Biochemist: The target is the plasmid stabilization system protein ParE, from Pseudomonadota.

Target sequence: MAAKRAGETILKSVRALGVNPRMGRLVEDLPEQYREWLIDFGDSGYVARYRIDGDTLTILAVRHLKEAGF

Starting minibinder sequence: SAAIEQLEAILSEVKDPESRKELAEFIAFLEKNPDLDVLILPMIKGGKYIFPIKITDKKTGRTVTFKLSLEQFQNDAAAVREALEKAQALVQ

The predicted pose of the binder on its target:
């Protein structure tokens, strides 16, 4: 199936975060260390929630937009 | 799975023949063993890309956890082989 490769998109997005860690948006009601980055491909996308602790950026969750429940 | 897709994306960038072979064998093993639940949540530390990998056998609850850097995937075939051996131990 030609369904887009979420893993490839996640990898490319994490590399972009390595260059610019603060490009994700702040998350309402969470401390400023937490951010979210939209990973968009075609008609669907993913949200990567991550946290910055000094020189470390940790991906905490990656979820599909349709399943993100808000 | 998103974890296998991530590994396949890494594989597409690996040039070292031994590293490529070991990663391909790791992916094939995971594909042959669908009862293994694989989770990869990438990290960036000190400018380096690190992939913490958690593999859980859904039938037994047994779990292994280890980390591989992008550099290790690309250049350290022995580290990739060790990861495969840890995954193999879950099903024995």
């Amino acid at each position: 199936m030609a369904a887009k490769r979420a893993g490839e998109t996640i990898l490319k997005s994490v590399r972009a975060l390595g260059v610019n860690p603060r490009m994700g948006r702040l998350v309402e009601d969470l401390p400023e260390q937490y951010r979210e980055w939209l990973i968009d491909f075609g008609d669907s996308g993913y949200v990567a929630r991550y946290r910055i602790d000094g020189d470390t950026l940790t991906i905490l969750a990656v979820r599909h937009l349709k399943e993100a429940g808000f | 799975s998103a974890a296998i897709e991530q590994l396949e994306a890494i594989l597409s960038e690996v040039k070292d023949p031994e590293s490529r072979k070991e990663l391909a064998e790791f992916i094939a093993f995971l594909e042959k063993n669908p009862d293994l639940d694989v989770l990869i949540l990438p990290m960036i530390k000190g400018g380096k890309y690190i992939f913490p990998i958690k593999i859980t056998d859904k039938k037994t609850g047994r779990t292994v956890t280890f980390k591989l850097s992008l550099e290790q995937f690309q250049n350290d075939a022995a580290a990739v082989r060790e990861a495969l051996e840890k995954a193999q131990a879950l099903v024995q």

Structural biologist: All structures here are computed models, and the binding outcomes are predicted from them rather than measured.

Biochemist: Is the binder mutation E13L a gain or a loss for binding?

Structural biologist: A large predicted loss against the starting design, our reference. Binder E13 sits in a loop and forms a salt bridge with target R15. Leucine cannot pair with that charge, which probably matters, although this candidate has no reliable bound structure to inspect.

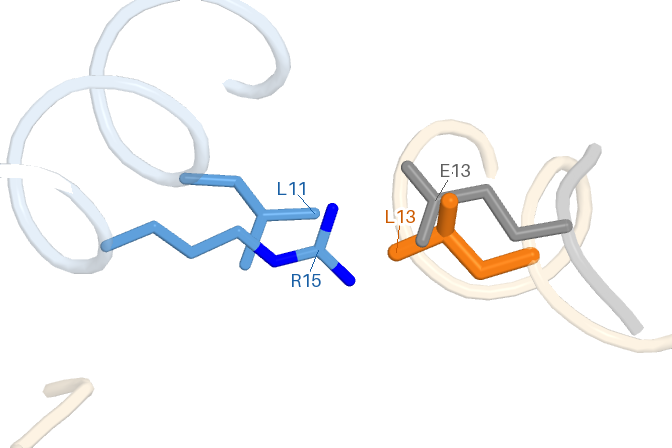
E13L is overlaid on the earlier pose near target L11 and R15, with the old side chain gray, the new one orange and target residues blue. Throughout, dashed lines are the polar contacts of just the one model drawn; some don't hold up in repeat predictions, and the text doesn't count them.

Biochemist: If the binder carried E13D, would its binding get stronger?

Structural biologist: No, it is predicted to weaken. Aspartate keeps the charge but is one carbon shorter, so it may reach target R15 less easily. Its placement is too uncertain to confirm that.

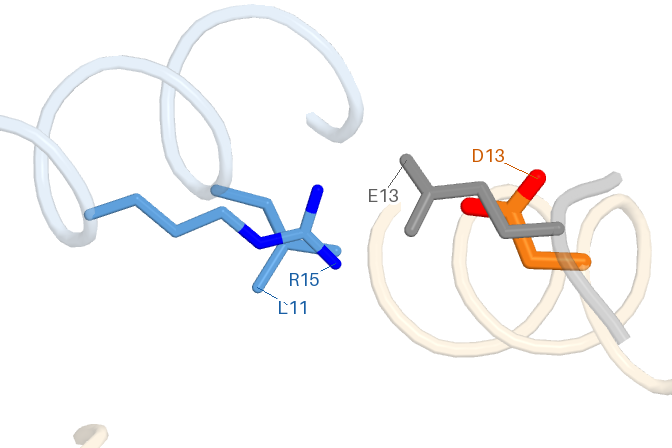
E13D is shown with target L11 and R15.

Biochemist: After L41D, does the binder attach better?

Structural biologist: No, it is expected to attach less well. L41, in the binder's first strand, rests against target L60. The candidate has no dependable docking, but a charged group would be a poor partner for that leucine.

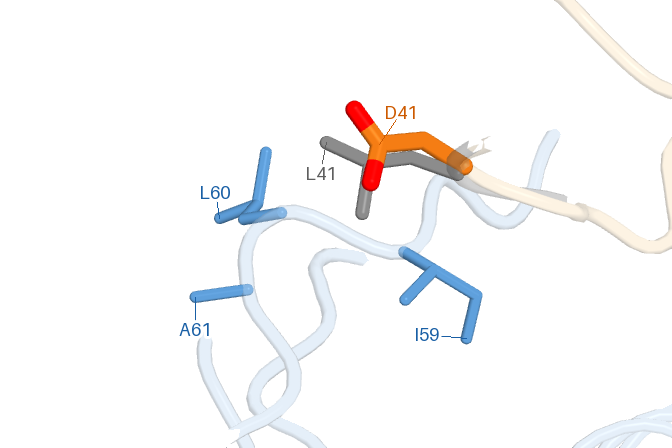
L41D is overlaid on the earlier pose beside target I59, L60 and A61.

Biochemist: Could P42V with I44M boost binding?

Structural biologist: No, the pair sharply reduces predicted binding. Binder loop residue P42 touches target I10, V14 and I59, while I44, in the binder's second strand, touches target V14 and L57. Their backbones hydrogen-bond to those of target I59 and L57, respectively. The new shapes may upset this pairing, but the bound arrangement is unclear, and neither mutation can be blamed alone.

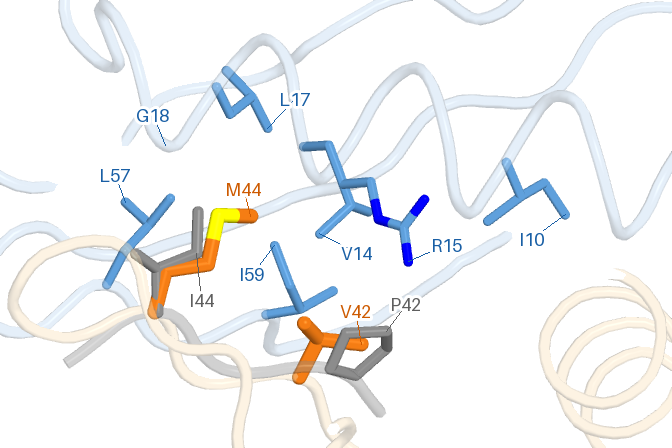
P42V and I44M are shown with target residues including I10, V14, L57 and I59.

Biochemist: How does E13D with I44G compare with the reference?

Structural biologist: Its predicted affinity falls far short, and no convincing complex emerges. Since E13D alone costs less, I44G probably adds damage. Glycine removes the side chain that meets target V14 and L57, and may loosen the strand.

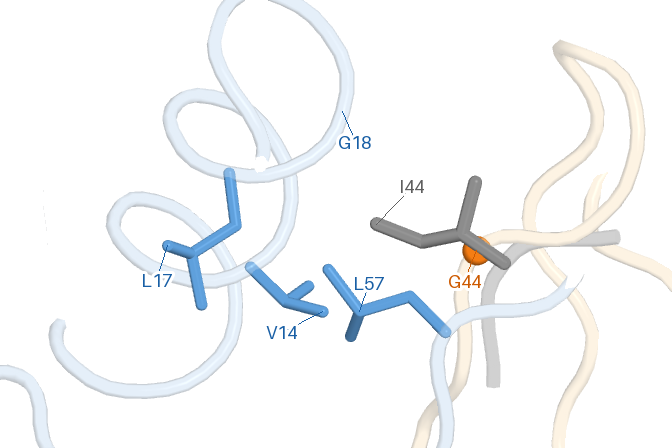
I44G is overlaid on the earlier pose near target V14, L17, G18 and L57.

Biochemist: Is A9H with K45L a gain or a loss?

Structural biologist: A heavy loss, by prediction. A9, in the binder's first helix, lies against target E8, and K45, in its second strand, hydrogen-bonds to target T56. Histidine may crowd the helix, and leucine's side chain cannot hydrogen-bond. The new contacts are uncertain, and this candidate cannot separate the two effects.

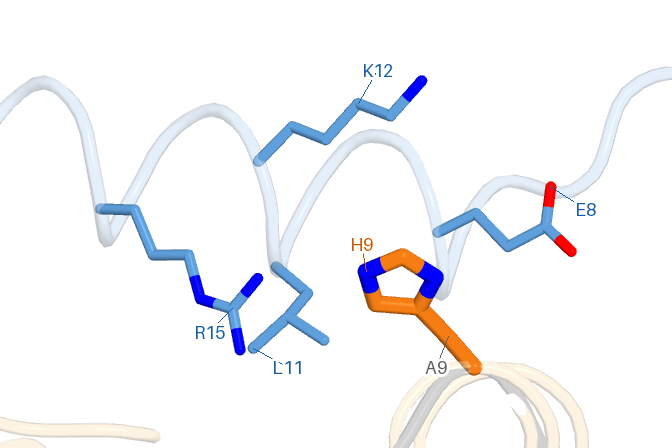
A9H is overlaid on the earlier pose near target E8, L11, K12 and R15.

Biochemist: Would L68I make binding stronger?

Structural biologist: No, computed binding stays about the same. Neither side chain at this position in the binder's fourth strand keeps contact with the target. The reference retains leucine.

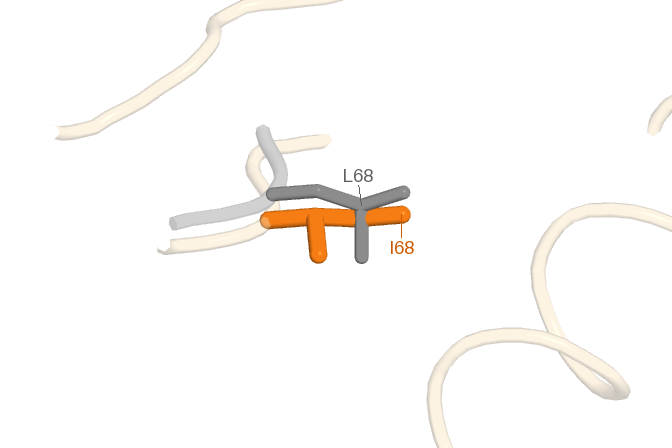
L68I is shown with no target residue close enough to draw.

Biochemist: Does the binder attach better after I10E?

Structural biologist: No, far less well in the models. The binder's own I10, in its first helix, only grazes target L11, so that contact hardly explains the drop. A charge here might disturb the binder's packing, but there is no trustworthy complex to check.

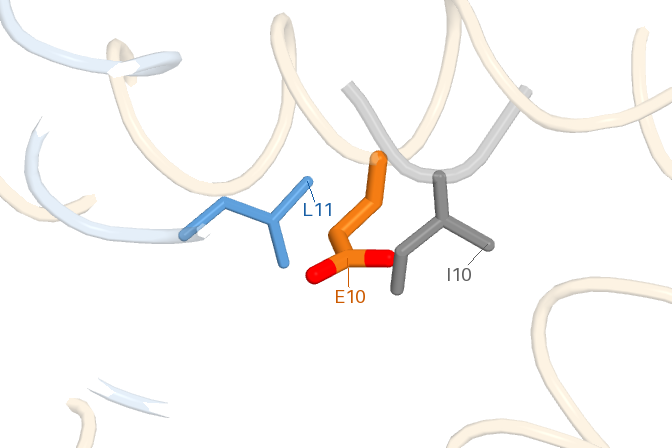
Binder I10E is shown with target L11.

Biochemist: Could A9R boost binding?

Structural biologist: No, it is predicted to reduce binding greatly, leaving the docking unresolved. Arginine might seem a natural partner for target E8, which the alanine touches. I infer that the spot is too tight for it.

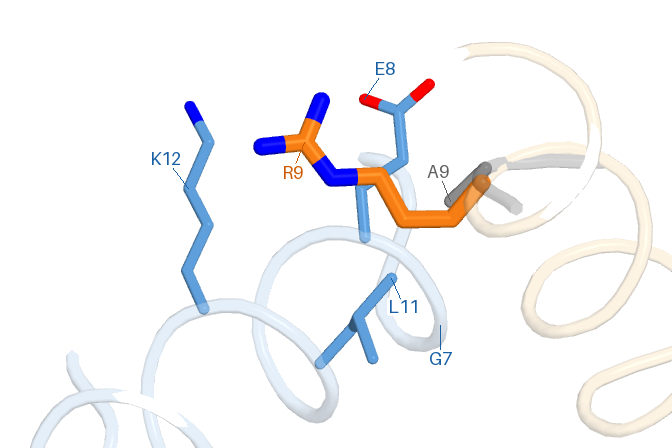
A9R is overlaid on the earlier pose near target G7, E8, L11 and K12.

Biochemist: How does L41T compare with the reference?

Structural biologist: It falls short in predicted affinity, with no well-defined bound position. Threonine suits strands, but like aspartate it is shorter and more polar than leucine. Both results suggest that target L60 needs a substantial hydrophobic partner.

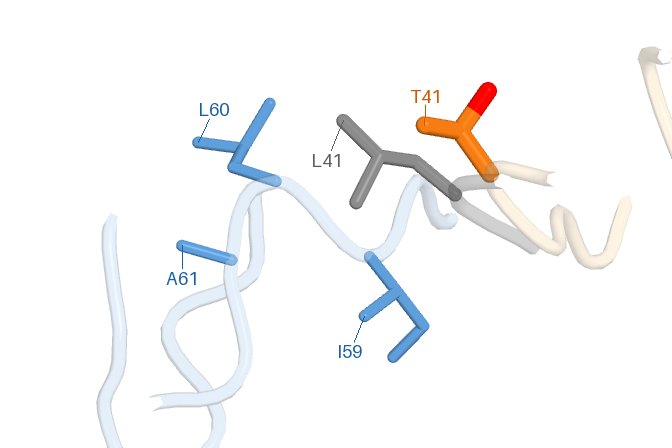
L41T is shown with target I59, L60 and A61.

Biochemist: Is A2T with P42I a gain or a loss?

Structural biologist: A predicted loss. A2, in the binder's first helix, only brushes target G7 and I10, whereas binder P42 meets target I10, V14 and I59. Isoleucine is hydrophobic but lacks the ring that restrains proline's backbone. That may matter, though the candidate's geometry is doubtful and A2T could contribute.

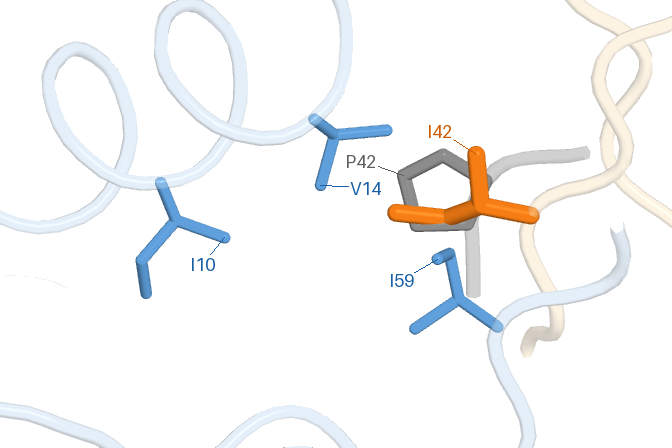
P42I is shown with target I10, V14 and I59.

Biochemist: If the binder carried Q6W, would binding get stronger?

Structural biologist: Yes, it is predicted to strengthen, and this becomes the reference. Glutamine, in the binder's first helix, touches target G7 and I10. Tryptophan spans target I10, L11, I59 and V62, a hydrophobic patch joining helix and strand that plausibly suits its broad ring.

Binder A9 also gains contact with target G7 and L11. There are apparent costs: binder E5 loses its contact with target R5 and its hydrogen bonds to the backbone of target A6 and G7, and binder E13 now sits near the like-charged target E8.

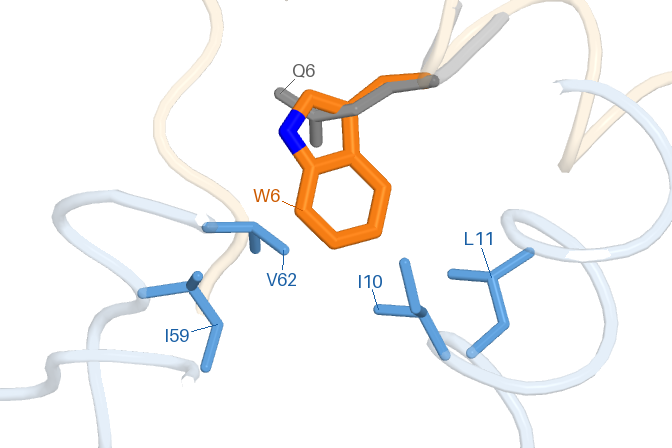
Q6W is shown with target I10, L11, I59 and V62, with the old binder overlaid on the new pose.

Biochemist: With I44V added, does the binder attach better?

Structural biologist: Yes, it attaches better in the prediction, so the reference now carries Q6W and I44V. Valine gives up contact with target V14 but keeps the packing and backbone hydrogen bond with target L57. Next door, binder K45 gains a salt bridge with target D55. A smaller branched side chain may let the strand settle more favorably.

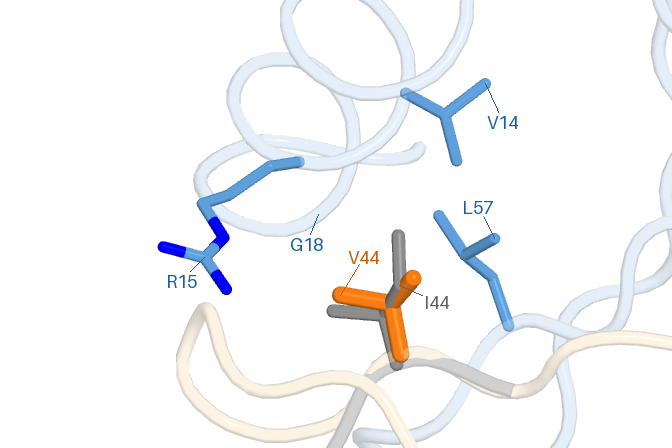
I44V is shown with target V14, R15, G18 and L57.

Biochemist: Could K45L, this time without A9H, boost binding?

Structural biologist: No, modelled binding drops steeply. Leucine still touches target D55 but cannot form the salt bridge, the likely cause. New contacts from binder E8 to target K4 and from binder S12 to target E8 do not compensate, so K45 stays.

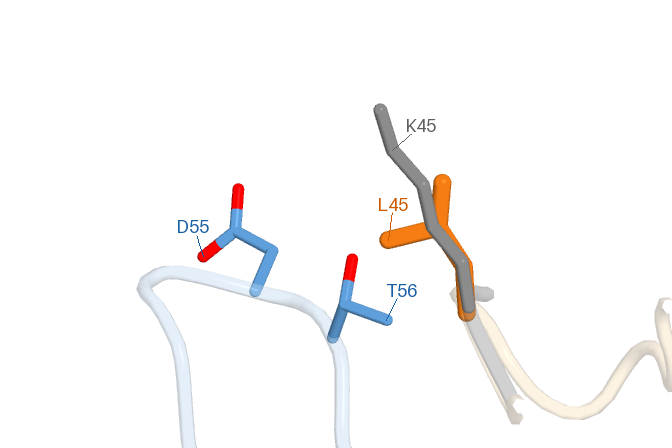
K45L is shown with target D55 and T56.

Biochemist: How does E13P with L70E compare with the reference?

Structural biologist: It outperforms the reference in predicted affinity, and both mutations are carried forward. By this stage binder E13 shows no salt bridge with target R15 and lies near the negative target E8. Proline removes that likely repulsion and makes no lasting target contact. In the binder's third helix, L70 only skims target R15, whereas E70 forms a salt bridge with it.

Binder A9 and S12 gain contacts with target E8, and binder P42 with target L11, while binder A9 leaves target L11 and binder Y49 leaves target V14. Relocating the acid may explain why E13 is dispensable now, but neither mutation is tested alone.

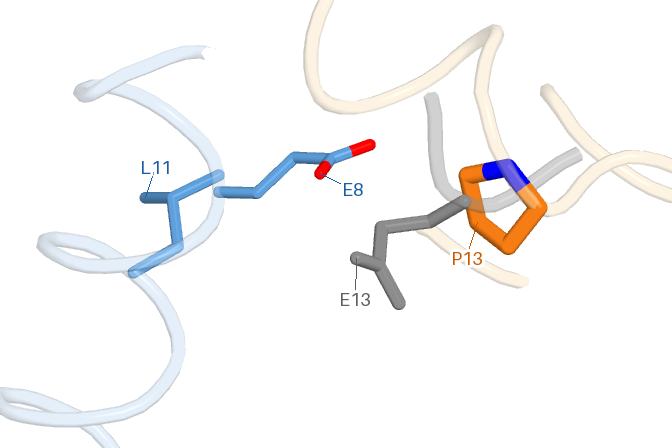
E13P is shown with target E8 and L11.

Biochemist: Is E18A a gain or a loss?

Structural biologist: Seemingly neither; the prediction is a wash. In the binder's second helix, neither glutamate nor alanine engages the target consistently, and the reference keeps E18.

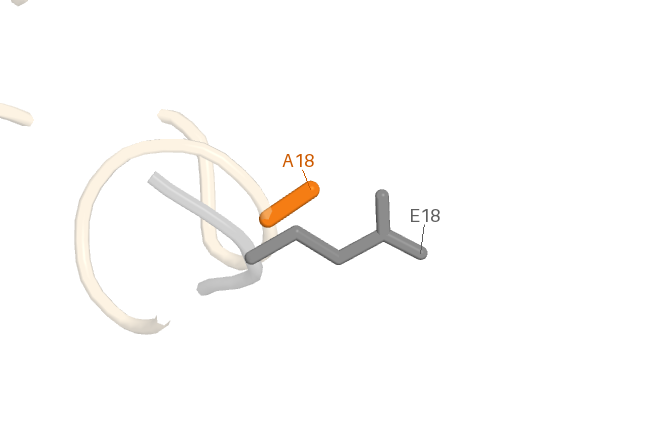
E18A is shown with no target residue near enough to draw.

Biochemist: Would F51Y make binding stronger?

Structural biologist: No, it is expected to weaken greatly, so F51 stays. This residue in the binder's third strand touches target L11 in the starting design but has no stable target contact in the reference. Tyrosine just reaches that leucine.

Binder A9, L41 and P42 lose contact with target E8, L60 and L11, respectively, although binder A9 regains target L11 and binder Y49 regains target V14. The added hydroxyl may be hard to accommodate, shifting the surrounding packing.

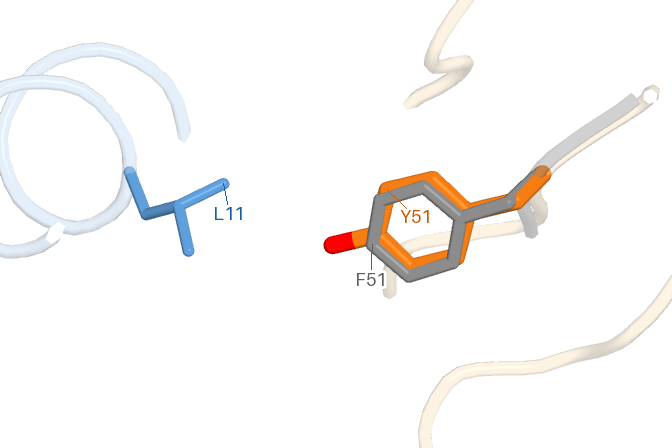
F51Y is shown with target L11.

Biochemist: After the reversal W6Q, does the binder attach better?

Structural biologist: No, it is predicted to attach far less well, and W6 stays. Tryptophan covers target G7, I10, L11, I59 and V62, while glutamine makes only glancing contact with the first three. Binder A9 also loses target G7, and binder S12 loses target E8.

Binder E5 recovers its hydrogen bonds to the target backbone, and binder L41 gains target I59, but these apparently cannot replace the ring's packing.

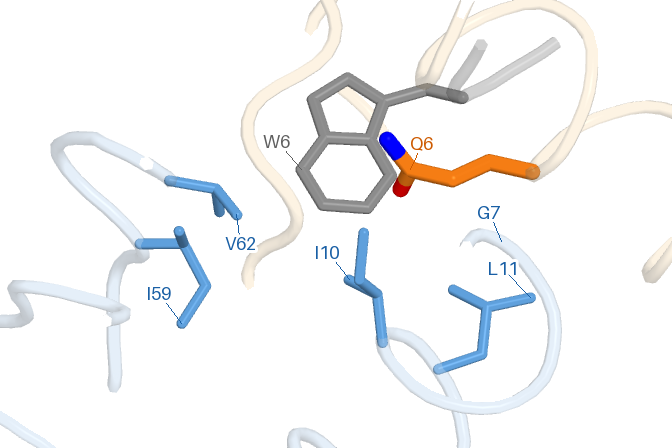
W6Q is shown with target G7, I10, L11, I59 and V62.

Biochemist: Which design is best overall?

Structural biologist: The one carrying Q6W, E13P, I44V and L70E. Its predicted binding is far better than the starting design's, and its interface is modelled with confidence.

Final sequence: SAAIEWLEAILSPVKDPESRKELAEFIAFLEKNPDLDVLILPMVKGGKYIFPIKITDKKTGRTVTFKLSEEQFQNDAAAVREALEKAQALVQ

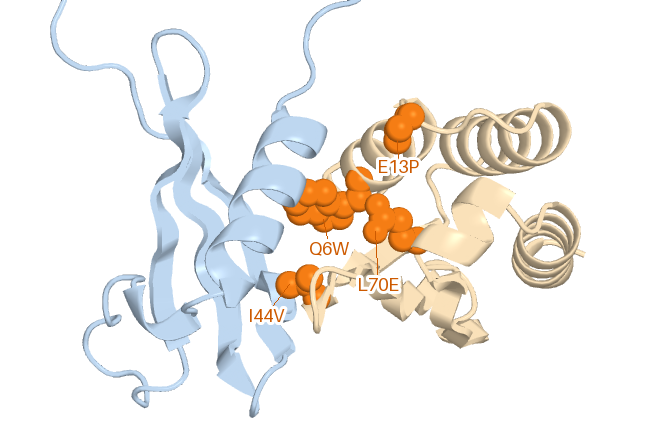
The final complex is shown with the target pale blue, the binder pale orange and side chains that differ from the start as orange spheres.

Biochemist: What does this target want from a binder?

Structural biologist: The predictions favor a hydrophobic center, with tryptophan at binder position 6 covering target I10, L11, I59 and V62. Nearby, a small binder A9 fits against target G7 and E8, and binder S12 hydrogen-bonds to that glutamate.

Along the target's strand, they favor leucine at binder position 41 against target L60, proline at 42 and valine at 44 for backbone pairing with target I59 and L57. Binder M43 touches target T56 and T58, and binder Y49 meets target L11 and R15, though neither is varied here.

They also favor complementary charges: binder K45 for target D55, and an acid within reach of target R15, supplied finally by binder E70.

They argue against leaving those target charges unpaired or placing an acid beside target E8. On the binder, they disfavor bulk at 9, an acid at 10, short polar residues at 41 and a hydroxyl on F51. Replacing P42 or putting glycine at 44 also looks unfavorable, though that evidence comes only from paired mutations.